Student: The target is a rhodanese-related sulfurtransferase from Saprospirales: MQESPPSCPIPRWQLLKQELKNVGPEEFDHLRAAAEKGTLIDVRSEAEYGDFHLEGARNINYLGPNFLEEMDRLDPDKTYLVYCRSGRRSVRACTLMKNAGLKNLVHLDGGINAYAE

The starting antibody Fv, numbered sequentially along each chain, is: VH: QVQLVESGGGVVRPGRSLRLSCAASGFTFSKYEMNWVRQAPGKGLEWVAYIYGPNSAKYYRDSVKGRFTISRDDSKNTLYLQMNSLRTEDTAVYYCARLPDFLYPIPHFDLGGAVWGLGTTVTVSS VL: DIVMTQSPLSLSVTPGEPASISCRSSQSVLYDDEDYFLDWYLQKPGHSPQLLIYLLSNRASGVPDRFSGSGSGTEYTLKISRVEAEDVGVYYCMQSYYLPFTFGQGTKLEIK

Backbone model:
């Protein structure tokens, strides 16, 4: 009857995260200091961005209706640095970007919240 | 029109293999998560496998892991399920499905919403 | 695996009367305090499943407004305000937040 213990369920975003280059706030700051103009991407809402965002960040709302079209317009040969509030939206956004052909992505692990910890 | 058409089902003995195909049309196939869902005779729905993109992560229910391989060819708008080491408990109608997308979870209804094929029957019996 | 438990498993309804189907998950399927990855499907006799409700409460395209979804925590409800003959079939809830994705057992709706 019982052939093995039940599997622990795993949230899908954690599985997707394993396929990304995840960096902490210190390394993210180092990389964004040398980043090309327009390659630091804030995938939070327009309201969140307007309240506060990392200097030089471009807002492309992950939950906005045009996100996929905006990703198709990005230069696939550039390196993009991507963040959100907690790192969950940006894992999904990075996955979409990778599937759109963007080859060089850097994800801020824990999102902007990681700067407070 | 948005459409999914499965093929490749049949009757096989346990331990054999089958390859299911699902032809997609009417939408930009490469932008969507794709799934296989099965239904044993007289039973409920059971999710089997999920894939997003040609080299994206592939996810399987435990009972098929290691035996089934999901894949896709975006240039042909086709989803596949390679089923090896088939067992009698794999007997089911297999549906190809585009379900509400985890990666972009508020589907734009101009993009057609969820779509299921008509299914292809796999019978594994000795 | 996340267990999705539907009740009732069978429902017999007089046309024009309301129906309610509940679904309970063994863990919350709420993503980042915003979206429940909880969908409802109808499988009419002899047909493939069709989406009714996605992300807890959003009606799929073409679904009549007599269908509504709601819930919180681990308890979710599909309501049909006035059942019609075309509503006959088996209703399934599904969660897609955790892998593996899991369906409820199904609720068979019949007309009296």
């Amino acid at each position: 009857m019982q052939e093995s213990p039940p599997s622990c369920p795993i949230p899908r975003w954690q599985l997707l995260k394993q396929e990304l280059k995840n960096v902490g706030p210190e390394e993210f700051d180092h990389l964004r200091a040398a980043a090309e103009k327009g390659t630091l991407i804030d995938v939070r809402s327009e309201a969140e961005y307007g309240d506060f965002h990392l200097e030089g960040a471009r807002n492309i709302n992950y939950l906005g209706p045009n996100f996929l079209e905006e990703m198709d317009r990005l230069d696939p040969d550039k390196t993009y640095l991507v963040y959100c509030r907690s790192g969950r939206r940006s894992v999904r956004a990075c996955t979409l970007m990778k599937n759109a052909g963007l080859k060089n992505l850097v994800h801020l692990d824990g999102g902007i919240n990681a700067y407070a910890e | 029109q948005v459409q999914l058409v499965e093929s490749g089902g049949g009757v096989v003995r346990p331990g054999r293999s089958l390859r299911l195909s699902c032809a997609a049309s009417g939408f930009t196939f490469s932008k969507y998560e794709m799934n296989w869902v099965r239904q044993a005779p007289g039973k409920g729905l059971e999710w089997v496998a999920y894939i997003y993109g040609p080299n994206s992560a592939k996810y399987y229910r435990d009972s098929v892991k290691g035996r089934f391989t999901i894949s896709r060819d975006d240039s042909k708008n086709t989803l596949y399920l390679q089923m090896n080491s088939l067992r009698t408990e794999d007997t089911a109608v297999y549906y190809c499905a585009r379900l509400p997308d985890f990666l972009y979870p508020i589907p734009h209804f101009d993009l057609g919403g969820a779509v299921w094929g008509l299914g292809t029957t796999v019978t594994v019996s000795s | 695996d996340i267990v999705m438990t539907q009740s009732p498993l069978s429902l017999s309804v007089t046309p024009g009367e309301p129906a309610s189907i509940s679904c309970r998950s063994s863990q919350s399927v709420l993503y980042d305090d915003e979206d429940y990855f909880l969908d409802w499907y109808l499988q009419k006799p002899g047909h493939s499943p069709q989406l009714l409700i996605y992300l807890l409460s959003n009606r799929a395209s073409g679904v009549p407004d007599r269908f509504s979804g709601s819930g919180s925590g681990t308890e979710y409800t599909l309501k049909i305000s006035r059942v019609e003959a075309e509503d006959v079939g088996v209703y399934y809830c599904m969660q897609s937040y955790y892998l593996p994705f899991t369906f409820g057992q199904g609720t068979k709706l019949e007309i009296k």

Tutor: All structures and binding effects here are predictions from modelled interfaces, not measurements.

Student: The first mutation is VH F102Y. This CDR-H3 phenylalanine lies against target R12, W13, L16 and R92.

Tutor: Predicted affinity is essentially unchanged, so the parent stays. The tyrosine cannot be placed reliably.

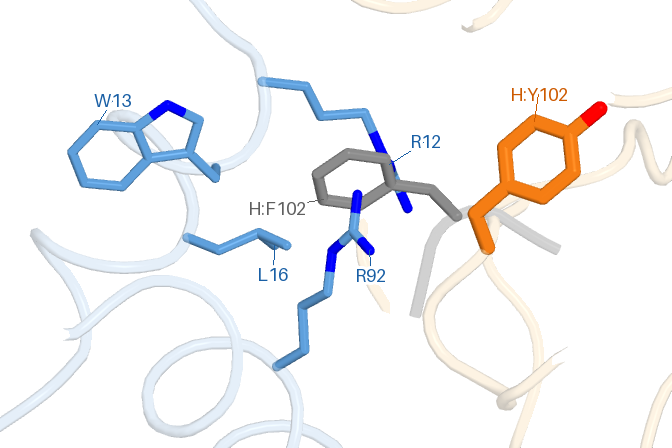
VH F102Y, with the old side chain gray, the new one orange, and target R12, W13, L16 and R92 blue. Each close-up shows one of several predicted models, with close polar atoms joined by dashes; the description keeps to bonds found in a majority of the models.

Student: What if VH F102Y comes with VL Y97F, where CDR-L3 touches target P11 and bonds to R12's backbone?

Tutor: The pair ranks level with the parent and is dropped. Y102 only grazes the target, while F97 adds target W13.

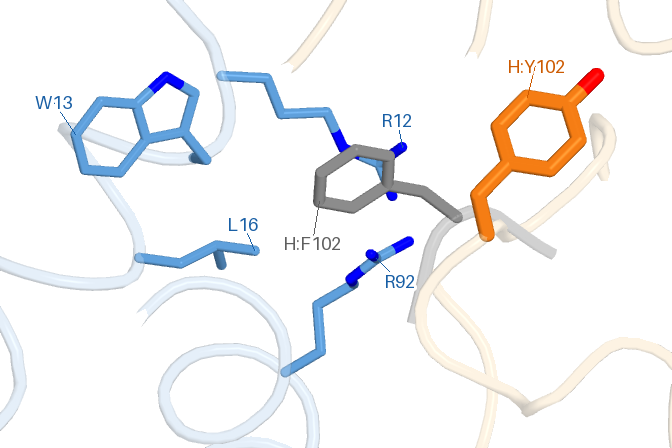
VH F102Y beside target R12, W13, L16 and R92.

Student: And VL S96Y? The serine's backbone hydrogen-bonds to target R12.

Tutor: It ranks about the same and is not kept. Its contacts are uncertain.

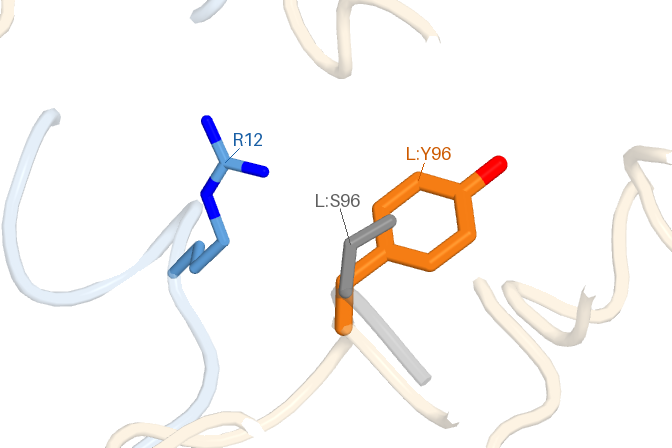
VL S96Y beside target R12.

Student: How about VL Y97F alone, next to target P11 and R12?

Tutor: No real change in affinity is expected, so Y97 stays. Phenylalanine keeps both contacts and adds target W13, suggesting the hydroxyl is dispensable.

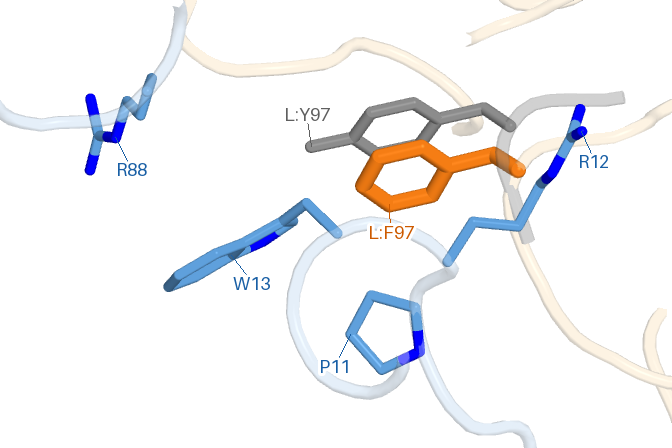
VL Y97F with target P11, R12, W13 and R88.

Student: Next come VH L103E and VL Y98D. The leucine touches target L16, R92, T95 and L96; the tyrosine covers P9, I10 and P11.

Tutor: This variant is predicted to bind worse. No dependable structure emerges, but acids plausibly suit these largely nonpolar patches poorly.

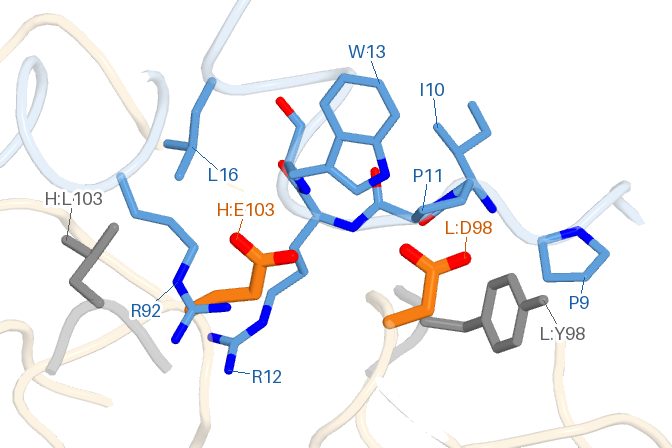
VH L103E and VL Y98D overlaid on the parent's pose, with target P9 to W13, L16 and R92.

Student: What does VH L103D alone do at that leucine's site?

Tutor: It ranks alongside the parent, which stays. Its placement is unclear, but the result cautions against blaming the previous loss on an acid at 103 alone.

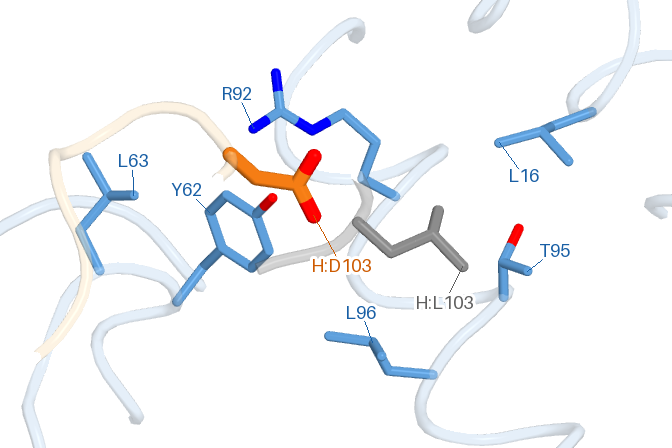
VH L103D overlaid on the parent's pose, with target L16, Y62, L63, R92, T95 and L96.

Student: In CDR-H2, VH Y52V replaces a ring resting on target T95 and N99. What happens?

Tutor: It is expected to enhance affinity greatly and becomes the parent. Valine meets target L16 and makes a backbone hydrogen bond to N99, while VH Y50 gains a bond to target R12. The smaller side chain probably lets the loop settle against these helices.

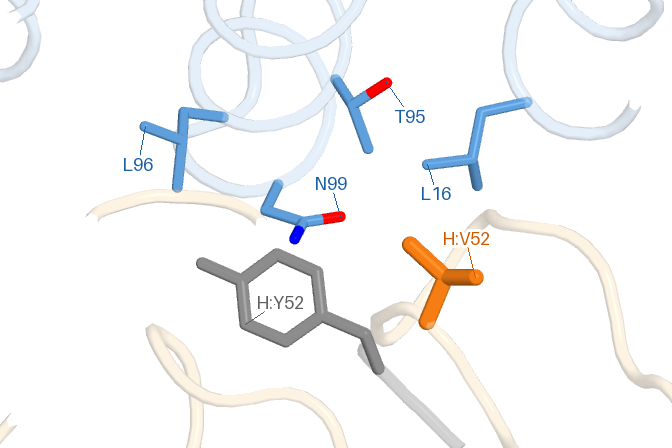
VH Y52V with target L16, T95, L96 and N99.

Student: What about VH K58I with VH D101S? Neither old residue contacts the target consistently.

Tutor: They rank better, and both carry forward. I58 just brushes target L15 and S101 stays clear, but VH Y50 and A57 now reach L15, and VH Y59 reaches target I10. Better nonpolar coverage may explain it, though neither mutation is isolated.

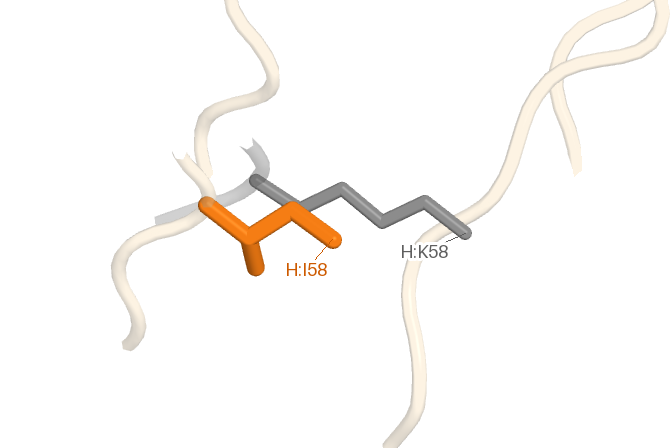
VH K58I, with no target residue near enough to draw.

Student: This round pairs VH F102L with VL Y98G, replacing the rings against target R12, W13, L16 and R92, and along P9 to P11.

Tutor: Predicted binding is far worse. L102 holds only R12, and G98 hardly reaches its stretch. Lost buried surface at either site could be responsible.

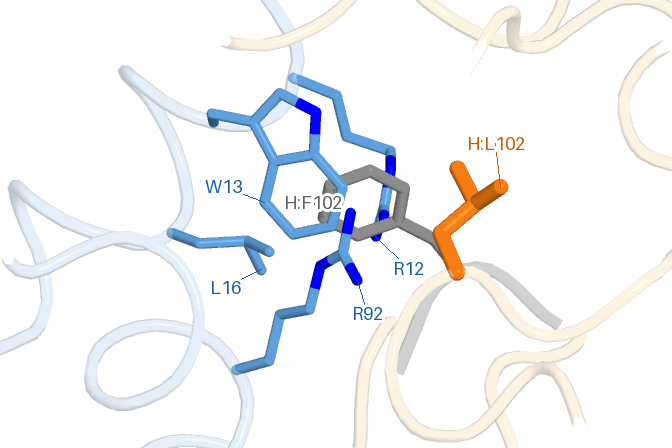
VH F102L with target R12, W13, L16 and R92.

Student: And VH V52L, where valine touches target L16?

Tutor: That ranks worse. Leucine adds target T95, but VH Y50 loses its bond to target R12 and VH Y59 leaves L15. As with tyrosine, extra bulk seems to unsettle the neighbours.

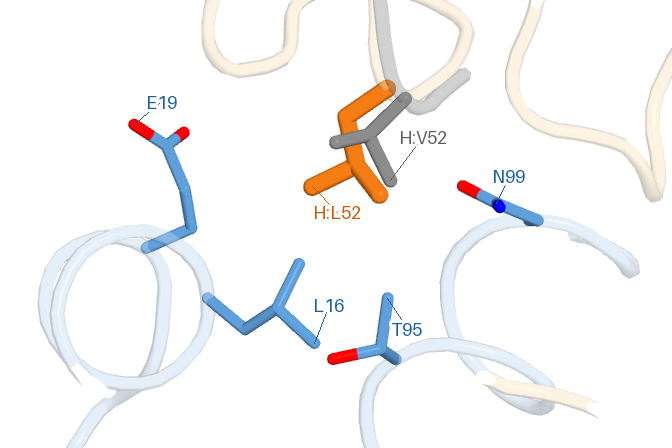
VH V52L with target L16, E19, T95 and N99.

Student: Now VH Y59I with VL S96Y. Y59 covers target I10 and L15, and S96 bonds to R12 through backbone and side chain.

Tutor: Together they are expected to reduce affinity sharply. I59 loses I10, and Y96 keeps only the backbone bond. S96Y is neutral in an earlier parent, which tentatively implicates the missing ring at 59.

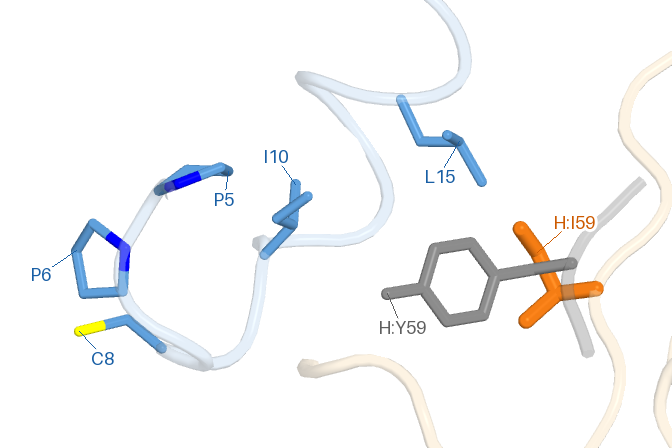
VH Y59I with target P5, P6, C8, I10 and L15.

Student: In CDR-L1, what about VL Y31K and D35E? Y31 leans on target W13, R88 and R92; D35 has no lasting contact.

Tutor: The pair is predicted to bind better and becomes the parent. K31 makes no stable contact, E35 skims R92, and VH I106 replaces P105 against target L63. These contacts do not readily explain the gain.

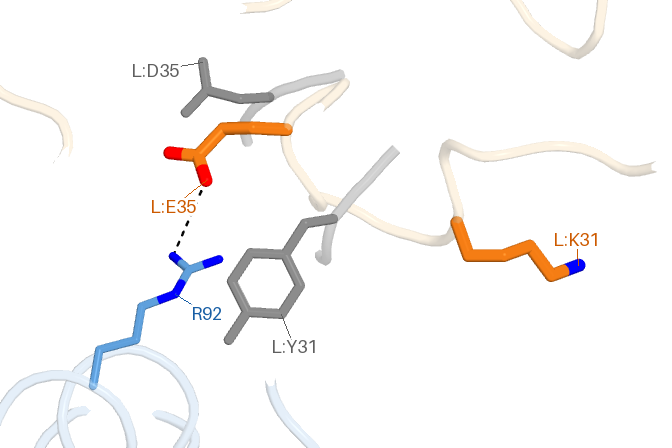
VL Y31K and D35E near target R92, with the old binder overlaid on the new pose.

Student: Then VL E35L and S96L, changing the glutamate near target R92 and the serine bonded to R12?

Tutor: They rank far worse. L35 is out of contact, L96 loses the bonds to R12, and VH Y50 loses its own. The arginine is probably left short of polar partners, though either mutation may contribute.

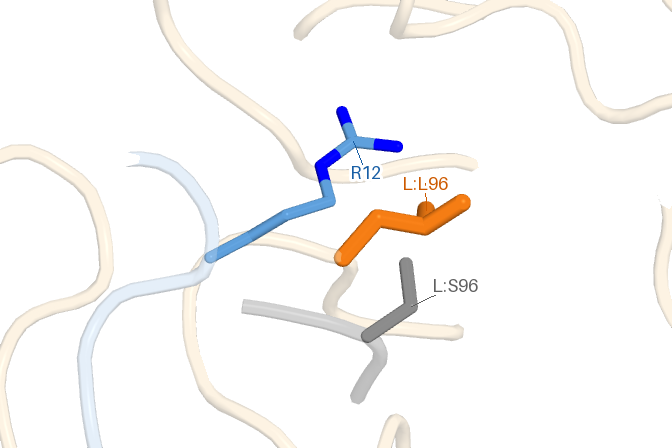
VL S96L beside target R12.

Student: How do VL D32F and Y98M fare? D32 has no steady partner in this parent; Y98 lies along target P9 to P11.

Tutor: They are expected to enhance affinity, and both are kept. Methionine preserves that packing, F32 meets target W13 and R88, and VL D33 gains a salt bridge to target R92. An aromatic ring suits tryptophan and arginine surfaces, but the credit belongs to the pair.

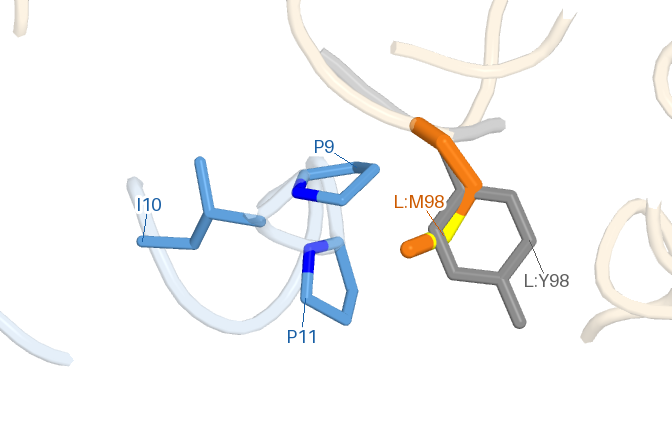
VL Y98M along target P9, I10 and P11.

Student: Consider VH K31T and G53K. K31 touches target L68 and salt-bridges D72; G53 grazes N99.

Tutor: The variant is predicted to bind much worse. Both new residues merely brush N99, the salt bridge disappears, and VH S56 loses its bond to N99. Lost charge pairing or crowding at 53 may be the cause.

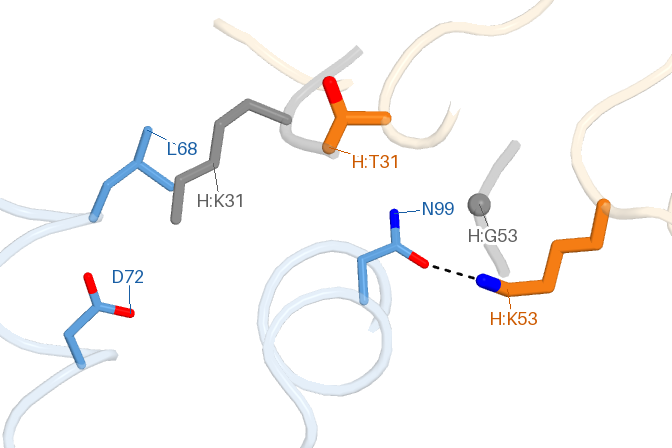
VH K31T and G53K with target L68, D72 and N99.

Student: What of VH A57G with VL D33T? A57 contacts target L15 and E19, and D33 pairs with R88 and R92.

Tutor: This is expected to reduce affinity. Glycine trades its packing for a backbone bond to E19, and threonine touches R88 without either salt bridge. Either loss could matter.

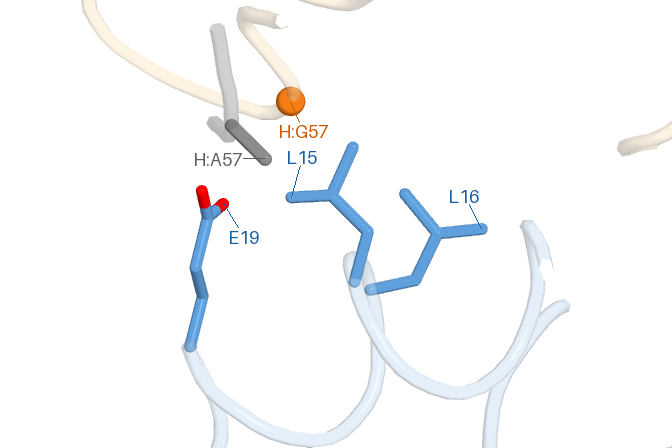
VH A57G with target L15, L16 and E19.

Student: And VH Y50D with VH P100I? Y50 bonds to target R12 and rests on it and L15; P100 only skims R12.

Tutor: They rank worse, so the parent stands. D50 salt-bridges R12 but loses the ring's packing, and I100 has no stable contact. The added charge pair apparently cannot offset the losses.

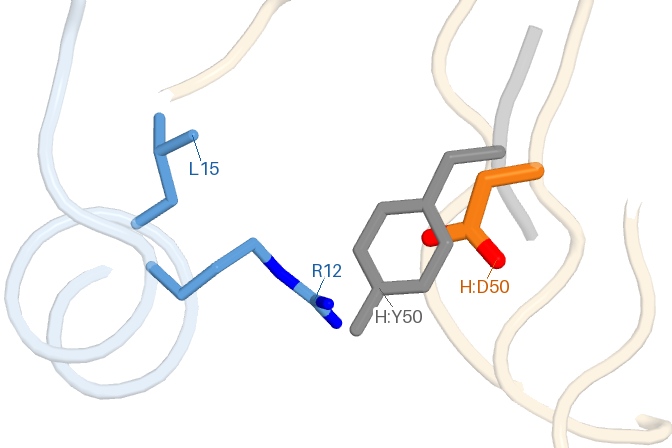
VH Y50D with target R12 and L15.

Student: Which design is best overall?

Tutor: The one with VH Y52V, K58I and D101S plus VL Y31K, D32F, D35E and Y98M. It has a confidently modelled interface and is predicted to bind far better than the start: VH: QVQLVESGGGVVRPGRSLRLSCAASGFTFSKYEMNWVRQAPGKGLEWVAYIVGPNSAIYYRDSVKGRFTISRDDSKNTLYLQMNSLRTEDTAVYYCARLPSFLYPIPHFDLGGAVWGLGTTVTVSS VL: DIVMTQSPLSLSVTPGEPASISCRSSQSVLKFDEEYFLDWYLQKPGHSPQLLIYLLSNRASGVPDRFSGSGSGTEYTLKISRVEAEDVGVYYCMQSYMLPFTFGQGTKLEIK

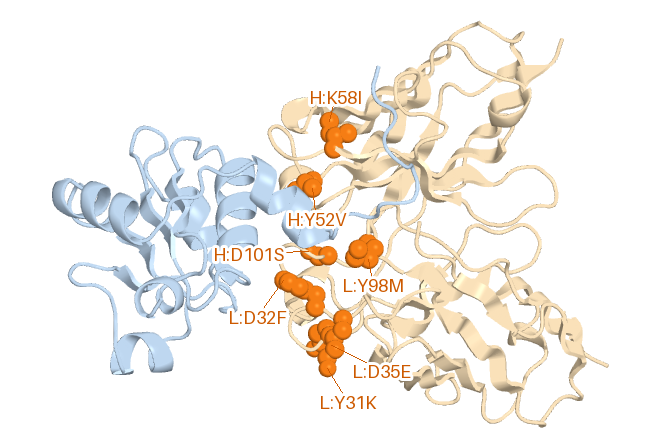
The final complex, with the target pale blue, the binder pale orange and mutated side chains as orange spheres.

Student: So what does this target want from a binder?

Tutor: The predictions favor surrounding target R12 with an acid at VH E33, rings at VH Y50 and F102, and backbone bonds from VL S96 and Y97. Nonpolar side chains cover the surface nearby: VL M98 and L99 and VH Y59 around target P9 to P11 and L15, and VH L103 and Y104 around target L96. The clearest single preference is compact valine at VH 52, against target L16. Elsewhere, the favored design sets VL F32 on target W13 and R88, VL D33 against target R88 and R92, and VH K31 against target D72.

The predictions argue against larger residues at VH 52. Less certainly, since the evidence comes from paired mutations, they also discourage removing the rings at VH 50, 59 or 102, putting glycine or aspartate at VL 98 or leucine at VL 96, and giving up the salt bridges of VH K31 and VL D33.